A binder for this site on a DUF4358 domain-containing protein from Paenibacillus must solve a problem of mixed chemistry. Much of the surface consists of loops, where methionine, leucine and tyrosine side chains lie among polar groups and exposed backbone. Covering the greasy parts can pay, but any polar group stripped of water needs a new partner.

Target sequence: MKTSEIVDKIKEEVELPMLLSVSGEQVKDSYYFDPSELIAEGSYNQAMMNTKATELVVVKLKSDKHYDAVKEGLTKRAEDIIKTFSQYLPDQHEDAKNYQIVRQGNYVMLSISHDQEAIKKVFDSFFK

Starting binder, a 94-residue minibinder: MSQEEAKKELEEILKEFREFRKKEEPEMNELIEKVNPKMKEELDEGKEEFEDFVKEALEKPTEEAVEKAKFLLSQPKKSFEFIKNYAKKEIEKQ

Predicted complex (target, then binder):
């Protein structure tokens, strides 16, 4: 299955702000790892409006041994978002602090949203 | 900061926001229409939310409201660059 298929299903089932996909150098800058080295394929989706903390990333690891490096980069991204909203927009700050990193086999998801439980259910449904 | 100083700061911030939007919106609207016209809906909502915030703050100006407005104003330039770059890449794929 493609990571974009998972992202699309999440967007269909869960009401989210508009997200825009990023690629190339923007991925390295945001997530602190080189996708060409660690990722077989991925879908990186950031909030269009900078007043929203919402984020949705789904990647397939090239190998299980890359998980720690990918998790570290995704965690640093979440920490950057937490810092961005730490003084203003308390609802967005709370959403950012409630980020989740979920793994199923070689698939890894980072999500920040108002309804993390719903997102996780859709993600997990691809692996049950 | 005095209430009168805070009021003047908020008025200047609102003017700067409106001038930025007037200058940048024509190109932005042209690009997003080619990519996904629904993007305009959320951009318009964000514009209304910012203006509503500043107008409400002008009724009882505070230094806290000024600092929040400055934070909110600093973000549109980055958002517009992000959106324009995204839209241009999507148009190249067409």

All structures and binding outcomes here come from computational prediction, and none is measured.

The binder initially engages through two helices. On helix 2, M39, E42 and L43 cover a patch formed by target P17, M18, L20, M48 and M49. Helix 3 runs from target Y88 and L89, past N50, to L20, V22 and Q26. Mutations always refer to the binder, and each design is built on the running best.

## Design 1

Should E42R+F71Q+I83S be adopted, the target is predicted to be held far more weakly. Beforehand, binder E42 lies against target P17, M18, M48 and M49 and hydrogen bonds to the M18 backbone, F71 covers target Y88 and L89, and I83 meets target M48. The variant cannot be placed reliably, so its contacts are unknown. Reversing a charge while making two hydrophobic residues polar plausibly undermines several footholds at once. The starting binder remains the running best.

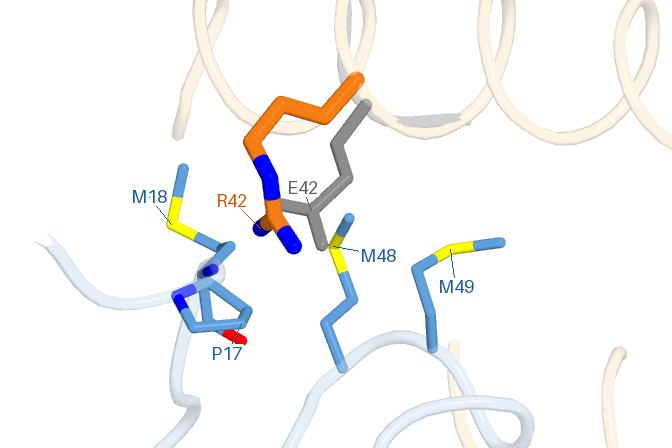
E42R, overlaid on the earlier pose beside target P17, M18, M48 and M49, with the old side chain gray, the new one orange and target residues blue. Here and below, any dashes link polar atoms that lie close in one sampled model; some don't hold up in repeat predictions, and the text doesn't count them.

## Design 2

Consider E64F+N85R+K89R. Relative to the running best, predicted affinity is raised. Binder positions 64 and 85, previously without steady partners, now engage: F64 rests on target Y88, and R85 on target Q26. R89 trades the lysine's hydrogen bond with target Q26 for bonds to S23 and to the side chain and backbone of S21. Binder S79 also gains a bond to the target M48 backbone. Wider coverage at both ends of the interface may explain the gain, though no mutation can be credited alone. All three are carried forward.

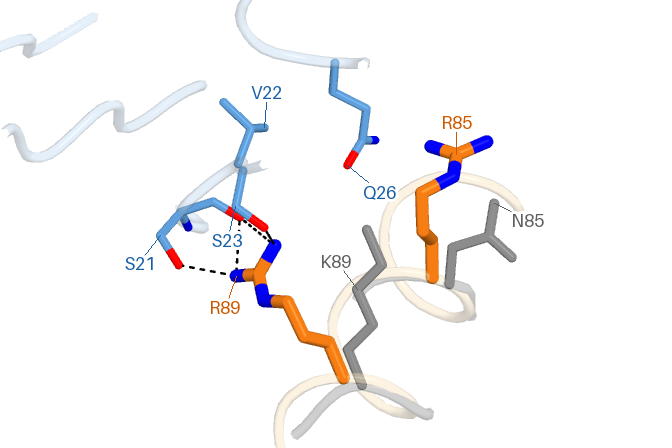
K89R and N85R with target S21, V22, S23 and Q26.

## Design 3

Given Q75L+F82K+Y86F, the model expects diminished binding. Binder L75 still meets target N50 and T51, and F86 still meets target L20. The conspicuous change is at 82, where phenylalanine spans target L20, V22, Q46 and M48. Lysine retains only L20 of these, adding hydrogen bonds to N50 and the A47 backbone. Those bonds probably fail to repay the lost packing and the cost of desolvating a charge. The mutations are dropped.

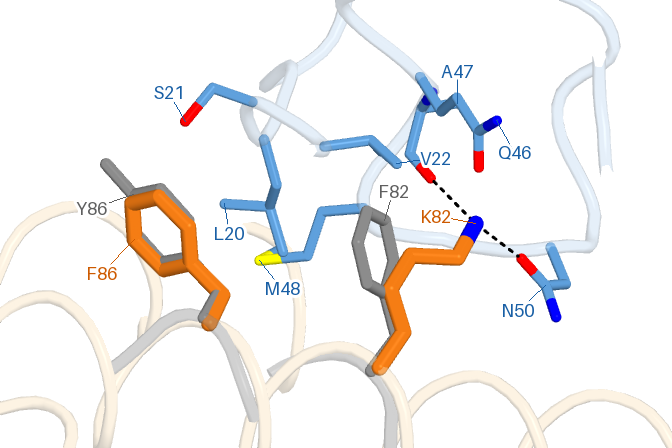
F82K and Y86F with target L20, V22, Q46, A47, M48 and N50.

## Design 4

With K38A+F64W+F82Q adopted, the modelled hold on the target is weaker. Binder residue 38 only grazes target M18 in either form, and W64 keeps the contact with target Y88. Q82, however, leaves the phenylalanine's largely hydrophobic berth and merely brushes target N50. As in design 3, losing the ring at 82 is the likeliest cause. The running best stands.

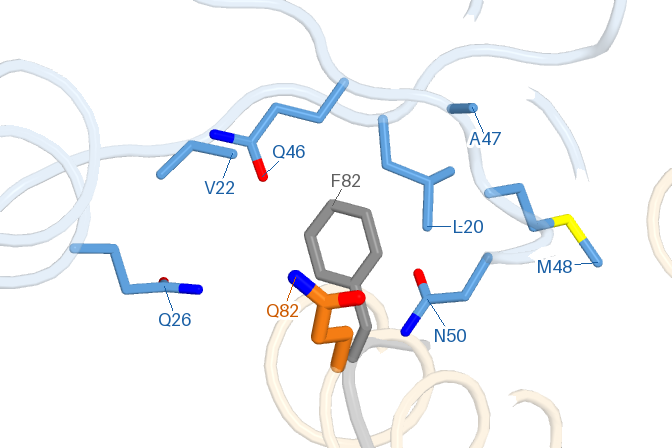
F82Q with target L20, V22, Q46, M48 and N50.

## Design 5

Consider M39V+K78Y+R85T. Computed affinity falls far below that of the running best. Binder M39 reaches target M18, L20 and M48, whereas the short, branched valine reaches only M48, and nearby binder E42 loses target P17 and M49. Y78 finds no lasting partner, and T85 hardly reaches target Q26. Thinner packing around the target's methionines probably contributes, but the other mutations may share the responsibility. None is retained.

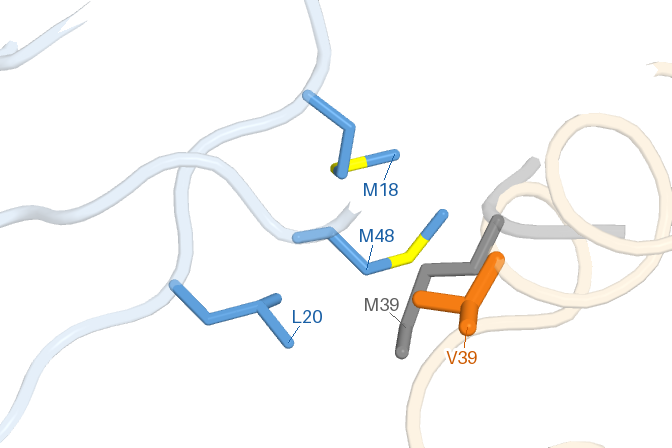
M39V with target M18, L20 and M48.

## Design 6

Given G46E+E67R, the model expects essentially unaltered binding. Glancing contacts become fuller ones, with binder E46 against target M49 and R67 against target Y88. Elsewhere some packing is added, while binder E42 loses target P17 and S79 loses its bond to the target M48 backbone. More contact evidently need not mean better predicted binding, and design 2 remains the running best.

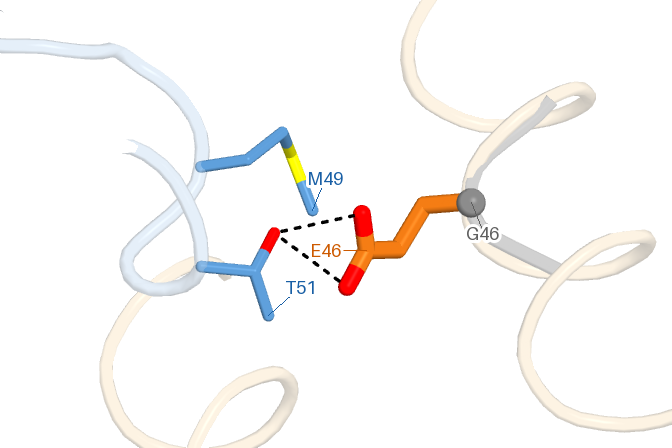
G46E with target M49 and T51.

## Design 7

Should M39Y+E90M be adopted, the target is expected to be held more weakly. Binder Y39 touches the same target residues as methionine, M18, L20 and M48, although binder E42 slips from target P17. M90 gives up a marginal contact with target S21. The contacts explain little, but a rigid ring may fit this patch less well than a flexible thioether chain. Both mutations are discarded.

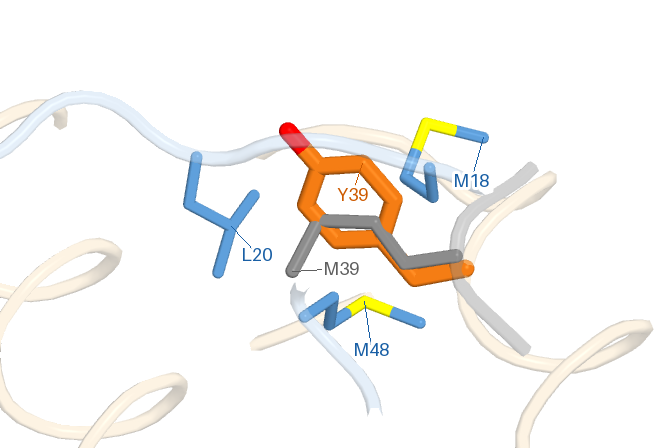
M39Y with target M18, L20 and M48.

## Design 8

Consider F64L+F71I. Against the running best, modelled affinity is lowered. Both original rings rest on target Y88, and F71 also covers target L89. Now binder L64 has no steady partner, I71 keeps only Y88, and binder K68 loses Y88 as well. Binder L72 moves against that tyrosine and Q75 bonds to target N50, yet smaller aliphatic groups seem to cover this loop less effectively. The running best keeps both rings.

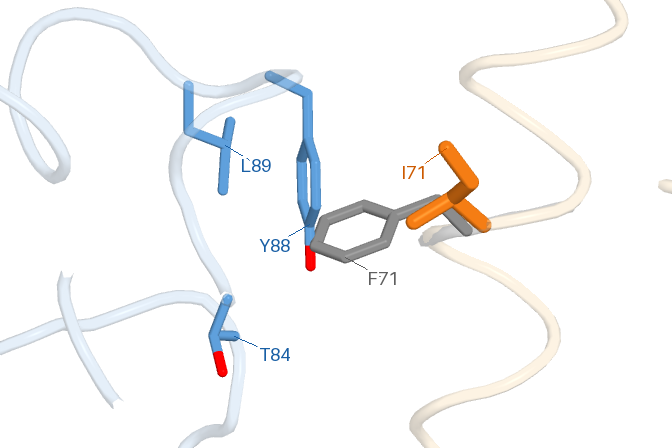
F71I with target T84, Y88 and L89.

## Design 9

Given K68N+K78S, predicted binding is diminished. Binder K68 lies against target Y88, as lysine's methylene chain allows, whereas the shorter asparagine only skims target Q87, Y88 and L89. Binder F64 loses Y88 too. S78 turns a faint contact with target N50 into a hydrogen bond, apparently too little to offset the uncovered tyrosine. Neither mutation is kept.

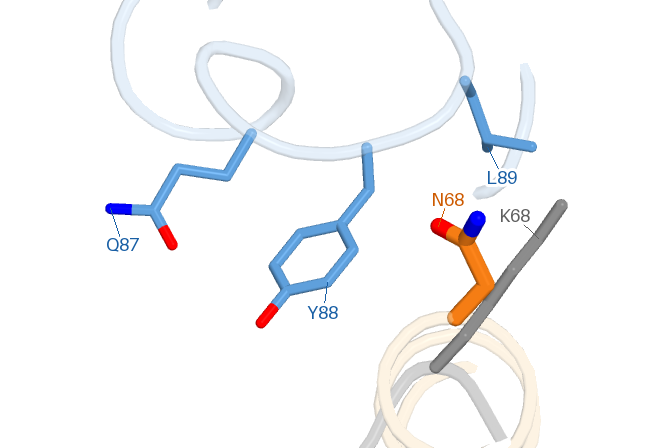
K68N with target Q87, Y88 and L89.

## Design 10

If N36T+K78N is adopted, the computed hold on the target is far weaker. Binder loop residue 36 loses a slight contact with target M18, and residue 78 stays at the fringe of target N50. Binder Q75 leaves target T51 and bonds to N50 through its own backbone. These small shifts do not account for so large a loss. Design 2 stays the running best.

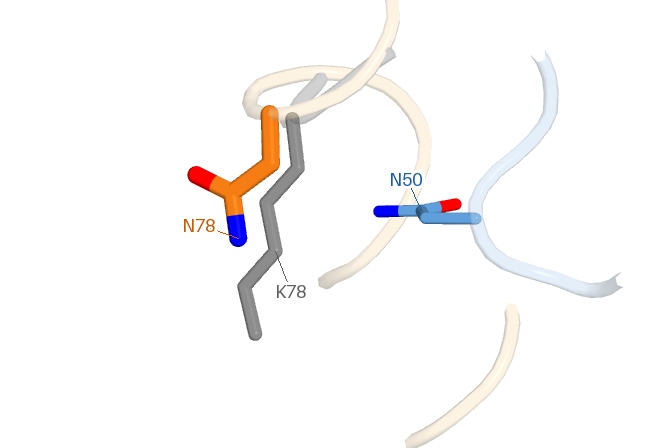
K78N with target N50.

## Design 11

Consider N36Y+L43T+R89K. Relative to the running best, predicted affinity is greatly lowered. In the parent, binder N36 grazes target M18, L43 rests on target M49, and R89 bonds to target S21 and S23. No dependable bound structure emerges for the variant. The starting binder docks with K89, so suspicion falls more on positions 36 and 43. The set is dropped.

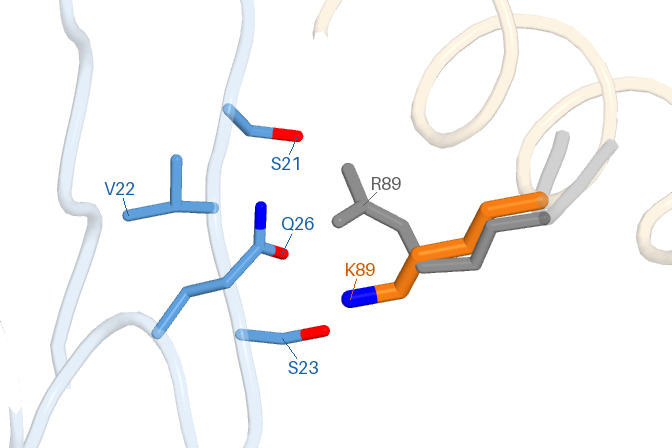
R89K, overlaid on the earlier pose beside target S21, V22, S23 and Q26.

## Design 12

Given E67G+P76H, the model expects improved binding. Neither residue makes much contact: binder 67 skims target Y88 before and after, and H76 newly brushes target M49 and T51. Their neighbours shift, however. Binder Q75 leaves target T51 and bonds to the N50 backbone, K78 settles against N50, and S79 trades its bond with the target M48 backbone for packing on M49. Proline lacks the amide hydrogen that a helix uses, so replacing it may let helix 3 seat better, although G67 could also contribute. This becomes the running best.

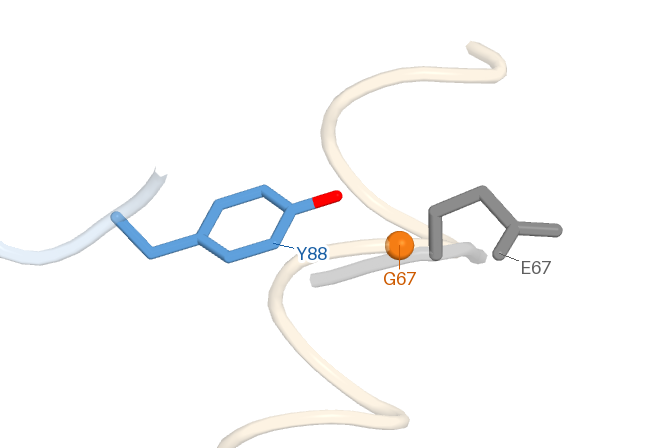
E67G with target Y88.

## Design 13

Should F64L+Y86F+E90K be adopted, the target is predicted to be held about equally tightly. Binder L64 here keeps target Y88, F86 keeps target L20, and K90 is as marginal to target S21 as the glutamate, while R89 loses its bond to target S23. The ring at 64 and the hydroxyl at 86 appear dispensable, which points toward F71I in design 8. The running best is unchanged.

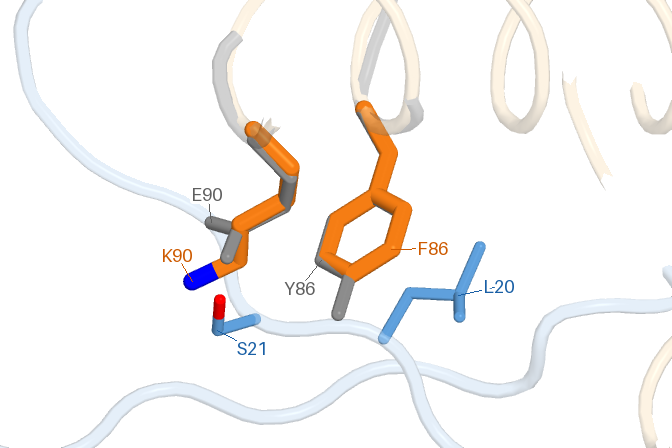
Y86F and E90K with target L20 and S21.

## Design 14

Consider R89L+E90A. Computed affinity is neither appreciably raised nor lowered. Leucine forfeits the arginine's hydrogen bonds to target S21 and S23, and neither new residue has a steady partner. Such bonds at the edge of a site may be worth little because water can replace them. Design 12 is retained.

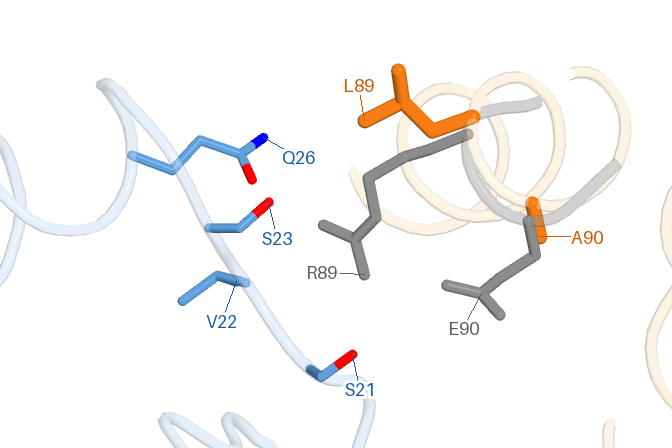
R89L and E90A with target S21, V22, S23 and Q26.

## Design 15

Given F64H+R89E, expected binding is about the same. Binder H64 takes the phenylalanine's place on target Y88, while E89 loses the bonds to target S21 and S23. Tolerance of even a reversed charge suggests that position 89 carries little of the interface. Neither mutation is carried forward.

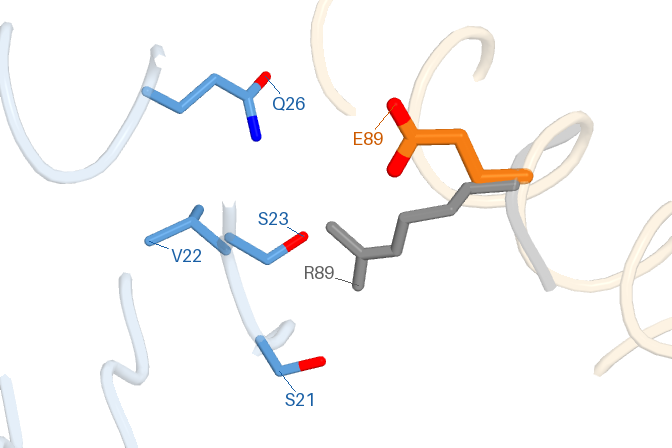
R89E with target S21, V22, S23 and Q26.

## Design 16

With F71Y+F82I+R89L adopted, the predicted hold on the target is weaker. In the running best, binder F71 covers target T84, F85, Y88 and L89. Tyrosine keeps the last two and bonds to the T84 backbone. I82 abandons target L20, V22, Q46 and M48, scarcely touching N50, and binder M39 loses L20. R89L again removes the serine bonds, a loss tolerated in design 14. Hydrophobicity alone thus seems insufficient at 82, though Y71 may also cost something. The running best stands.

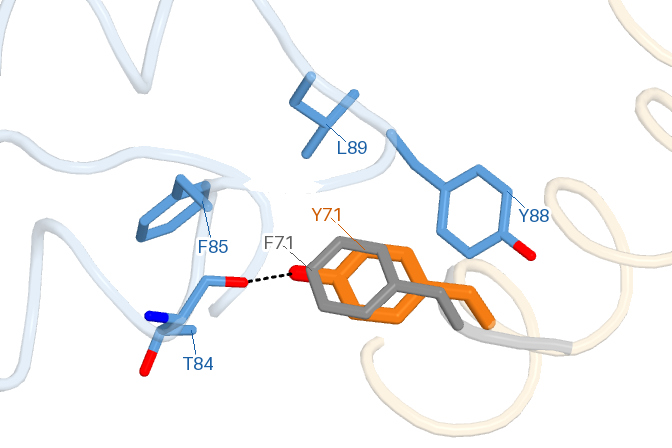
F71Y with target T84, F85, Y88 and L89.

## Design 17

Consider F71M+S79H. Relative to the running best, modelled affinity is sharply lowered. Binder M71 retains only target Y88. H79 keeps the serine's contacts with target M49 and the N50 backbone, and adds packing on M48 and N50 and a bond to the M48 backbone. Yet binder E42 loses target P17 and its bond to the M18 backbone, and L72 loses target L89. The bulkier histidine may displace the binder, compounding the loss of the ring at 71. Both mutations are rejected.

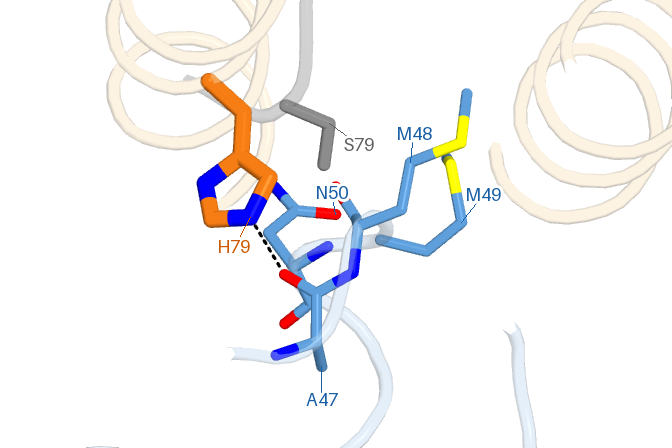
S79H with target A47, M48, M49 and N50.

## What the target asks of a binder

The best overall is design 12, which carries E64F+E67G+P76H+N85R+K89R. It is predicted to bind far better than the starting binder, with a confidently modelled interface.

Final sequence: MSQEEAKKELEEILKEFREFRKKEEPEMNELIEKVNPKMKEELDEGKEEFEDFVKEALEKPTEFAVGKAKFLLSQHKKSFEFIKRYAKREIEKQ

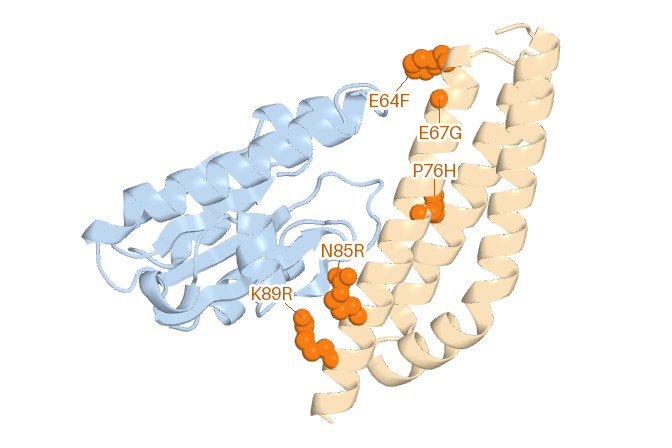
The final complex, with the target pale blue, the binder pale orange and side chains that differ from the start as orange spheres.

The predictions favor phenylalanine at binder 82, over target L20, V22, Q46 and M48, and at binder 71, against target T84, F85, Y88 and L89. They also favor flexible M39, with E42 and L43, on the methionine-rich patch, and the long chain of K68 beside target Y88. Along the target's M48 to T51 loop, the preferred arrangement has a small S79 and a polar Q75 bonding to the N50 backbone, with histidine instead of proline at 76 and glycine at 67. Binder 64 accepts phenylalanine, leucine or histidine, 86 accepts either tyrosine or phenylalanine, and 89 and 90 are permissive.

Because mutations come in groups, these assignments remain inferences. The predictions argue against shrinking the central hydrophobic residues or making them polar, against adding bulk at 79, and against trading packing for extra hydrogen bonds. They also advise caution at N36 and K78, where every change accompanies a computed loss despite their modest contacts.